# A helical minibinder against dCTP deaminase

The starting design is a 66-residue minibinder that lays its second and third helices against dCTP deaminase from Bacteria candidate phyla.

Target: MILSDRDIKIALKKKELIVKPKPDLAVQLGSSSLDLRLGYTFRFFKHRKQAFVDPFDKKTTEGMTEEVTISAKEPYVIHPNEFVLASTLEWVEWGDALAARVEGRSSLGRLGLVIHSTAGHIDAGWRGTITLELRNIGMAPILLYPKMRICQLIFEPLSSPAEQPYTLKPGAKYHSKEGTTETAISKENL

Starting design: DTLDDIYREVRAFFRRYRDDEEGRAFWRQFLVLYDDFRDYGDDDDDDDREYLRYFYRYARRYLRRR

Computed backbone of the complex, before any changes:
Amino acid sequence: MILSDRDIKIALKKKELIVKPKPDLAVQLGSSSLDLRLGYTFRFFKHRKQAFVDPFDKKTTEGMTEEVTISAKEPYVIHPNEFVLASTLEWVEWGDALAARVEGRSSLGRLGLVIHSTAGHIDAGWRGTITLELRNIGMAPILLYPKMRICQLIFEPLSSPAEQPYTLKPGAKYHSKEGTTETAISKENL
Amino acid sequence: DTLDDIYREVRAFFRRYRDDEEGRAFWRQFLVLYDDFRDYGDDDDDDDREYLRYFYRYARRYLRRR
Repeated sequence: MILSDRDIKIALKKKELIVKPKPDLAVQLGSSSLDLRLGYTFRFFKHRKQAFVDPFDKKTTEGMTEEVTISAKEPYVIHPNEFVLASTLEWVEWGDALAARVEGRSSLGRLGLVIHSTAGHIDAGWRGTITLELRNIGMAPILLYPKMRICQLIFEPLSSPAEQPYTLKPGAKYHSKEGTTETAISKENL
Repeated sequence: DTLDDIYREVRAFFRRYRDDEEGRAFWRQFLVLYDDFRDYGDDDDDDDREYLRYFYRYARRYLRRR
């Protein structure tokens, strides 16, 4: 079961779903989805100085990417076979009664643009922008403009509120305790 | 210029490349941008027209340099 356009409007009005900046519903609201727009920040992968990448060896993974922030007037050009991380323009939040999926747009997919979130399923209690994993599998460069519609969210009500929403899970960026980190992130950096 | 004016100019250029795989890829990409701006944009939105003009200049330069 997924939220319809009517349900999404109600969730926005009741602040059960928060989207910043405010979405332009005439453009971004589908019958059962909400389009999100491309942000200004991209992380691209540098040519490796080493023969390999070991995900468990920090010396082989450090400095692997660089971040670039583009202006509103210039696109990011993603070349054939390039892989880049991007984020949505919108910050999104919802409570413990909703989860979501992120999907691409078919028109962009037909150009050869592959988009994947780092988590296609997005947990209850999410707070943040959505990370996109972009790859150009086409034959020509693709120009990615800030604020273009890049993906869509599909919301799924949970059968009951989550006991462990994203903001309370170990490893979440938003901690329940001031000034402490009780996350699995340091364990992943071993 | 209106979005229609830009569309006609860009279409006329890409017709010369209809047998070129990269030319066709750029034309399809242009249509995605154009359709998005036409569907939600106001013809008075200068940013939309600037994006289409930037795209056209980029694609033209790319195809000529090959």

Binder helix 2 runs from target Met139 past Leu111 to Arg105 and Arg149, with its Gln29 hydrogen-bonded to the backbone of target Pro141 and Leu143. Helix 3 sets aromatic side chains against target Pro75, Val77, Pro141 and Leu143, and acidic ones against Lys73. All structures and outcomes here are computed, and none has been confirmed by experiment.

## The flanks of the interface

With E22Q+Y51A, the binder should bind more avidly than the starting design. Binder Gln22 adds a hydrogen bond to the target Met139 backbone, which an amide can donate and a carboxylate cannot. Ala51 gives up the tyrosine's contacts with target Ala72 and Lys73 but still meets Tyr145. Either change may account for the gain, and this variant becomes the working design.

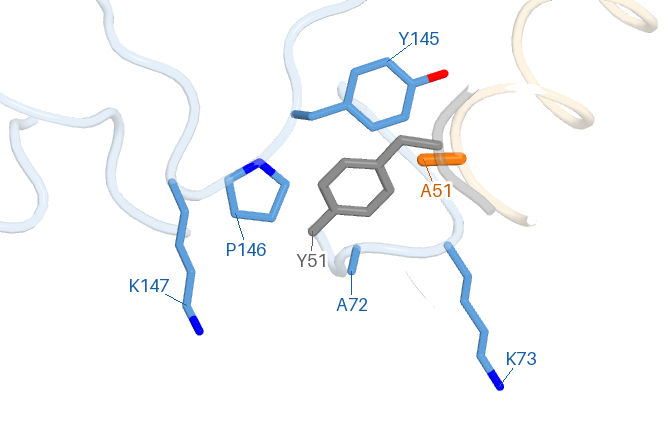
Y51A near target Ala72, Lys73 and Tyr145, with the old side chain gray, the new one orange and target residues blue. These views use one predicted model apiece and draw its polar contacts as dashes; the discussion ignores those that don't recur across predictions.

The Y40E+Y62M variant is predicted to be a far weaker binder than the working design. It has no reliable placement on the target. Binder Tyr40 had touched target Val27 and Arg37, and Tyr62 had rested on Pro141, so losing either ring could matter.

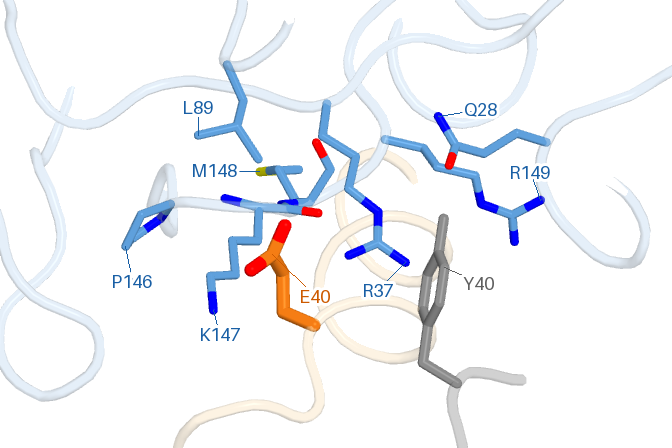
Y40E overlaid on the earlier pose, near target Gln28, Arg37 and Arg149.

Applied to the working design, E21R+E50K is expected to disfavor binding. Binder Arg21 still touches target Met139, but Lys50 replaces a salt bridge to target Lys73 with a nearby like charge. Repulsion is a plausible cause, although contacts made by binder Gln22 and Tyr40 are also lost.

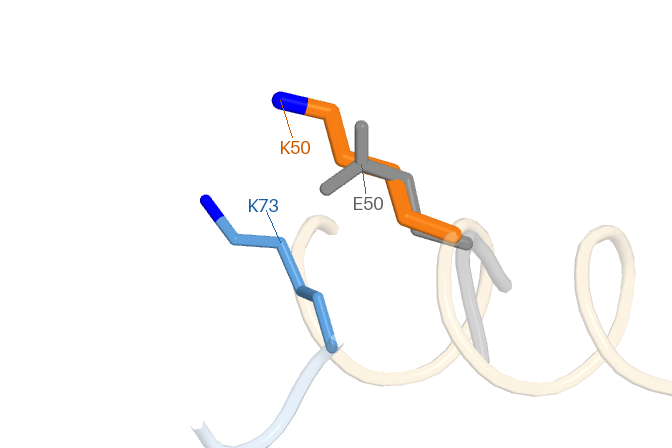
E50K beside target Lys73.

The binder with A51G+Y58F should bind about as avidly as the working design, which is retained. Binder Gly51 loses the packing on target Tyr145 but keeps the backbone hydrogen bond. Phe58 covers target Val77, Pro141 and Leu143 as tyrosine did, suggesting that the hydroxyl is dispensable.

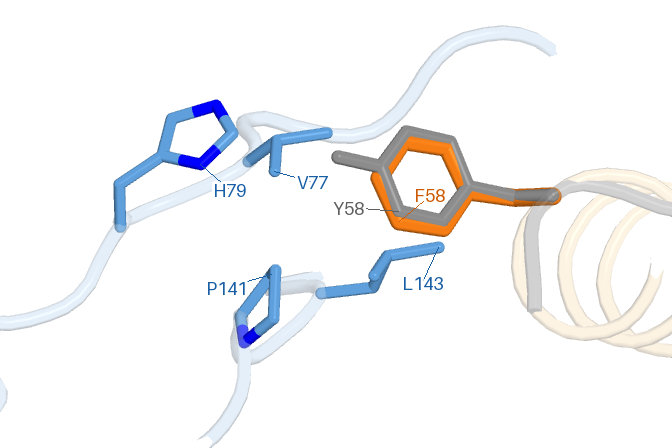
Y58F among target Val77, His79, Pro141 and Leu143.

The D39Y+Y62A variant is modelled as a much weaker binder. Binder Asp39 had formed a salt bridge with target Arg149, and Tyr62 had covered Pro141, whereas neither replacement holds a stable contact. Binder Gln22 also lets go of target Met139 and Ala140, so that flank appears to loosen.

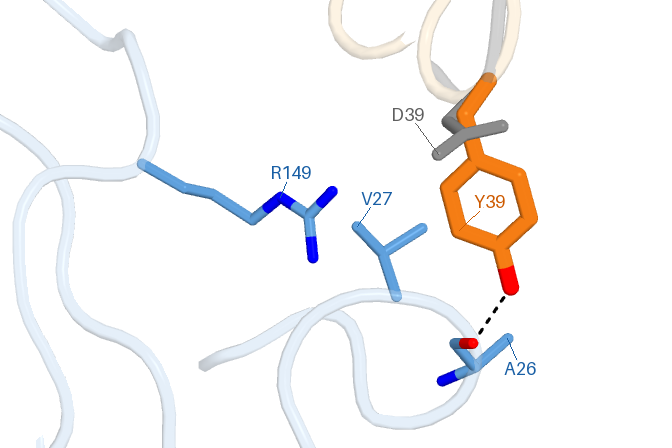
D39Y near target Ala26, Val27 and Arg149.

## The target segment from Met139 to Arg149

Introducing Q29P+F55I strongly disfavors predicted binding. The binder's position becomes uncertain. Its Gln29 had hydrogen-bonded to the target backbone, and Phe55 had packed against Leu143. Proline cannot donate those bonds and tends to distort a helix, making it the likelier culprit.

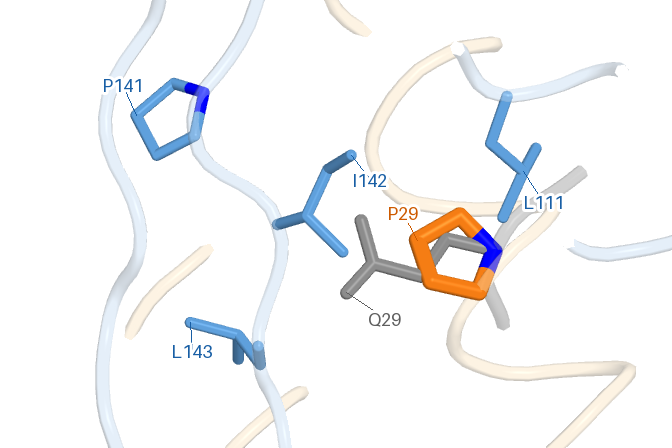
Q29P near target Leu111, Pro141, Ile142 and Leu143.

With Q29V+D36A, the binder should bind far less avidly than the working design. No dependable pose emerges. Binder Val29 has no amide for the target backbone, and Ala36 cannot reproduce the salt bridges to target Arg105 and Arg149. Helix 2 probably loses too much polar anchoring.

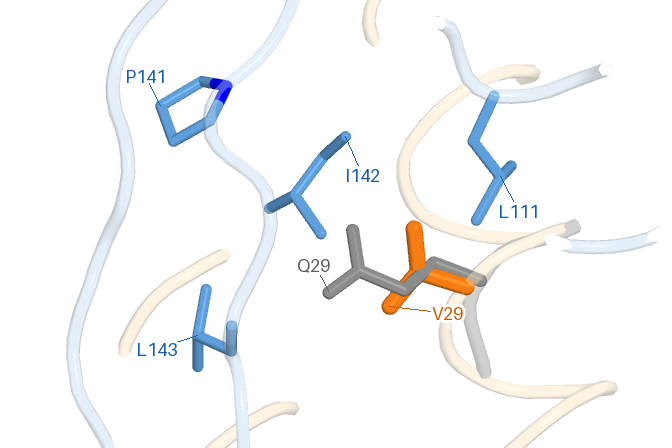
Q29V overlaid on the earlier pose, near target Leu111, Pro141, Ile142 and Leu143.

The Q22Y+Y62L variant is a weaker binder in the prediction. Binder Tyr22 keeps the glutamine's contacts with target Met139 and Ala140, and Leu62 still touches Pro141. Apart from binder Phe26 leaving target Ala140, the contacts offer little explanation.

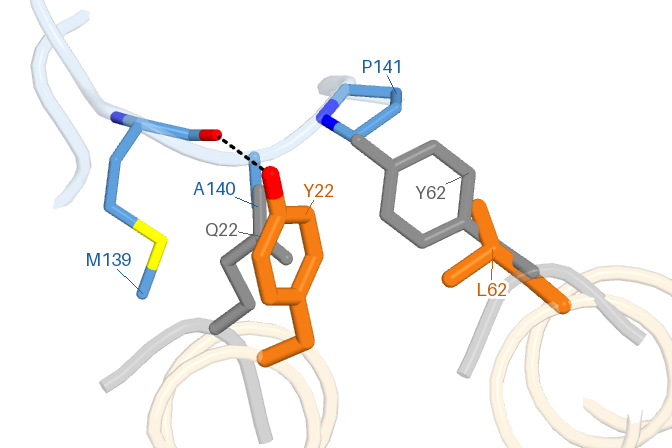
Q22Y and Y62L around target Met139, Ala140 and Pro141.

Applied to the working design, Q29N+D36Q is computed to favor binding. Binder Asn29 gives up the hydrogen bond to target Pro141 but keeps the one to Leu143, along with packing on Leu111 and Ile142. Gln36 trades salt bridges for packing on target Met148 and Arg149 and a bond to the Arg149 backbone, while binder Leu33 also reaches Met148. A closer fit here may outweigh the lost charge pairs. Both changes are carried forward.

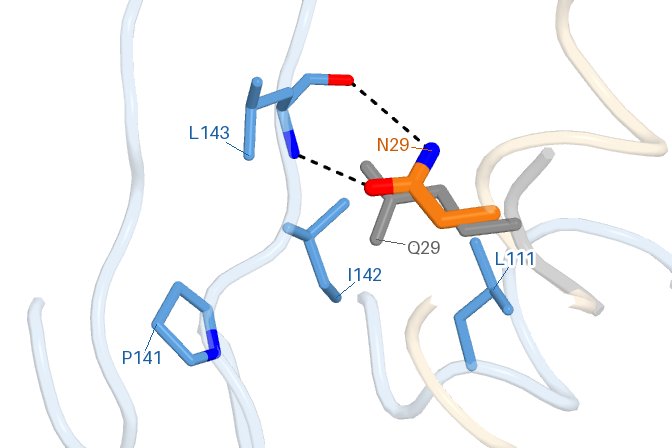
Q29N beside target Leu111, Pro141, Ile142 and Leu143.

The binder with A51M+F55A should bind more avidly than the working design. Binder Met51 extends to target Lys73 while preserving the contacts with Tyr145. Ala55 only grazes target Leu143, where phenylalanine had packed, and binder Asn29 now packs on that leucine. Redistributing bulk may let the helices settle better, though the two effects cannot be separated. This becomes the working design.

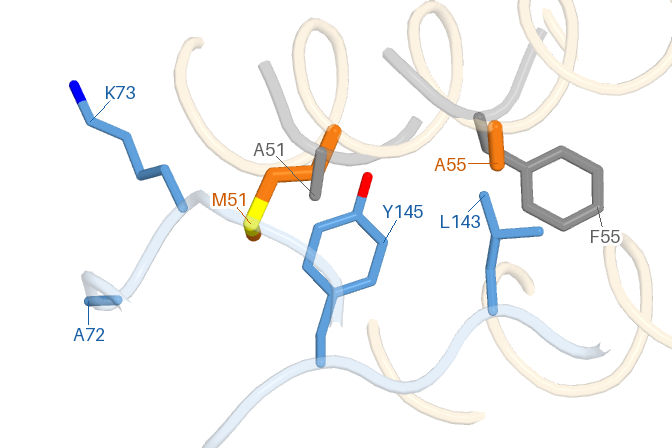
A51M and F55A near target Ala72, Lys73, Leu143 and Tyr145.

## Helix 2 and the adjoining face of helix 3

The Y40W+Y58M variant is expected to be a far weaker binder. Its placement is unresolved. Binder Tyr40 had lain against target Asp24 and Val27, and Tyr58 across Val77, Pro141 and Leu143. Tryptophan may fit poorly, or flexible methionine may be an inadequate substitute for a flat ring.

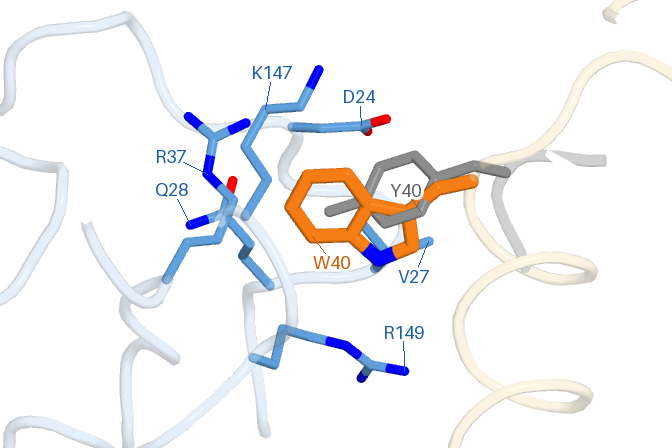
Y40W near target Asp24, Val27, Arg37 and Arg149.

Introducing N29M+Q36W sharply disfavors modelled binding. Binder Met29 retains the nonpolar contacts but loses the hydrogen bond to target Leu143. Trp36 touches Met148 without engaging Arg149, and binder Asp39 loses its salt bridge to that arginine. Added hydrophobic bulk apparently cannot replace these polar interactions.

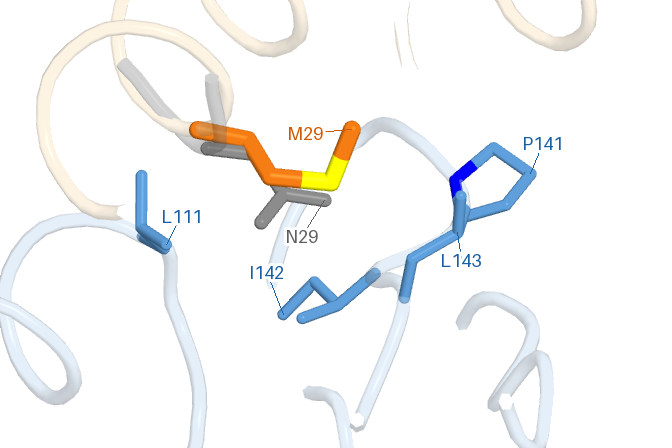
N29M among target Leu111, Pro141, Ile142 and Leu143.

With N29A+Y40K, the binder should bind much less avidly. It finds no convincing pose. Binder Ala29 lacks the amide that bonded to target Leu143, and Lys40 removes the ring that lay against Asp24 and Val27. The first loss fits the earlier results at position 29, but is not isolated.

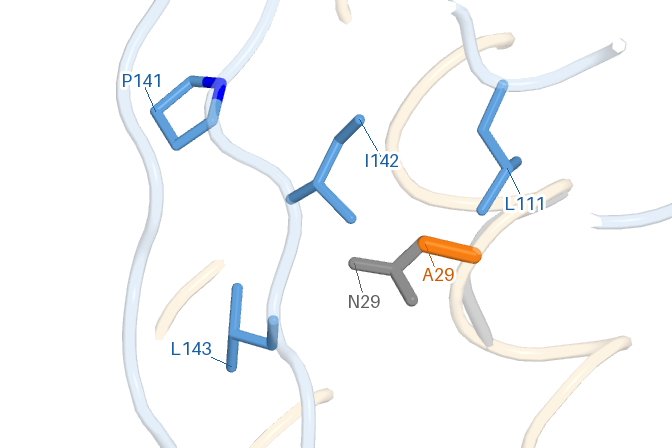
N29A overlaid on the earlier pose, near target Leu111, Pro141, Ile142 and Leu143.

The D39A+Y40R variant is predicted to bind much like the working design and is not adopted. Binder Ala39 loses the salt bridge to target Arg149, and Arg40 merely brushes Val27 and Lys147. Neither the bridge nor the ring seems essential, so earlier losses involving these positions may owe more to the accompanying changes or the particular replacements.

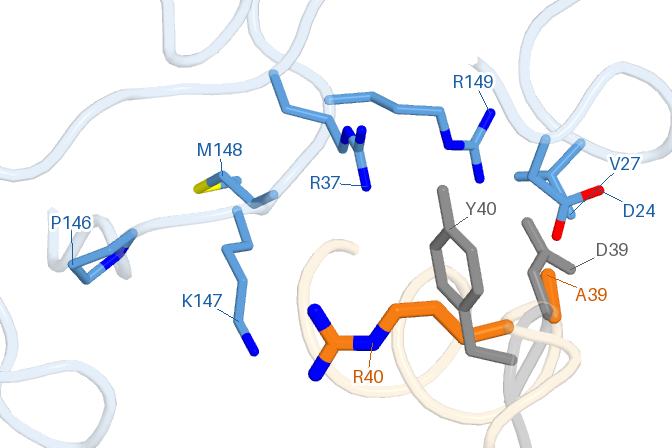
D39A and Y40R near target Val27, Lys147 and Arg149.

Applied to the working design, N29H+Y54L is expected to disfavor binding severely. The complex cannot be modelled with confidence. Binder His29 is polar, but its ring may not reproduce asparagine's bond to target Leu143. Leu54 also removes the aromatic surface that covered target Pro75 and Leu143.

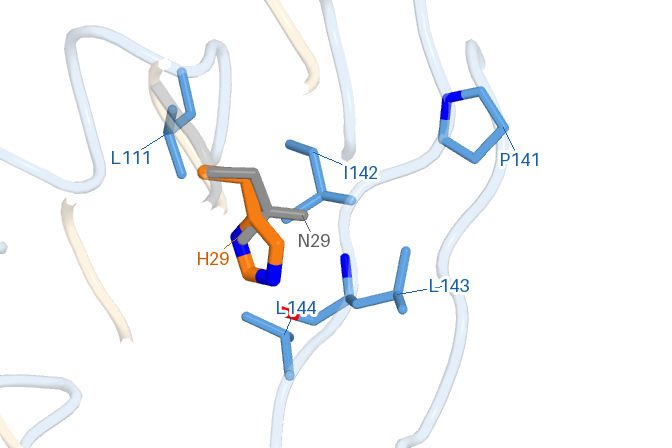
N29H overlaid on the earlier pose, near target Leu111, Ile142 and Leu143.

The binder with E21I+Y40V should bind far less avidly than the working design. Again its position is uncertain. Binder Glu21 had touched target Met139, and Tyr40 had touched Asp24 and Val27. These peripheral contacts hardly explain so large a loss, although both replacements are β-branched and could destabilize helix 2.

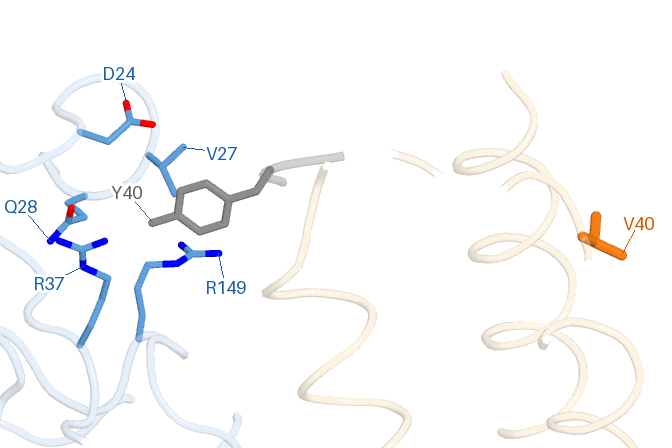
Y40V overlaid on the earlier pose, near target Asp24, Val27 and Arg37.

## What the target wants

The best design carries E22Q+Q29N+D36Q+Y51M+F55A. It has a confidently modelled interface and is predicted to bind far better than the start.

Final design: DTLDDIYREVRAFFRRYRDDEQGRAFWRNFLVLYDQFRDYGDDDDDDDREMLRYAYRYARRYLRRR

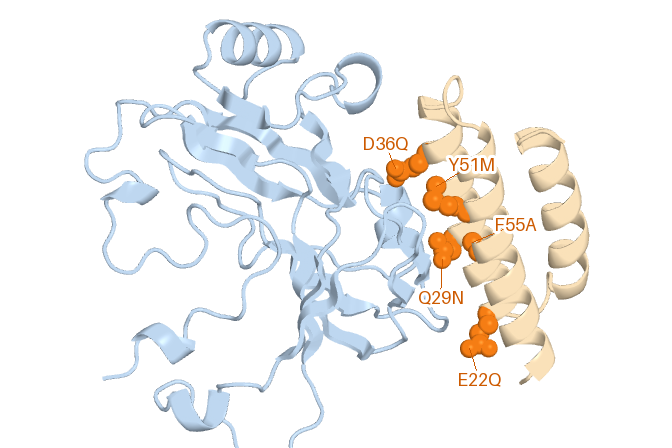
The final complex, with the target pale blue, the binder pale orange and side chains that differ from the start as orange spheres.

The predictions favor binder amides that hydrogen-bond to the target backbone: Gln22 to Met139, Asn29 to Leu143 and Gln36 to Arg149. Position 29 appears central, since every variant lacking asparagine or glutamine there fares far worse. Around these bonds, they favor nonpolar packing from binder Phe26, Val32 and Leu33, and rings at 54, 58 and 62 over target Pro75, Val77, Pro141 and Leu143. Phenylalanine appears sufficient at 58. Methionine at binder position 51 pairs well with alanine at 55, and acidic residues at 47 and 50 suit target Lys73. Binder positions 39 and 40 tolerate some replacements.

The predictions argue against a positive charge facing target Lys73, proline or β-branched substitutions in helix 2, and hydrophobic replacements for the amides at 29 and 36. Because every variant combines two changes, these preferences for individual positions remain inferences.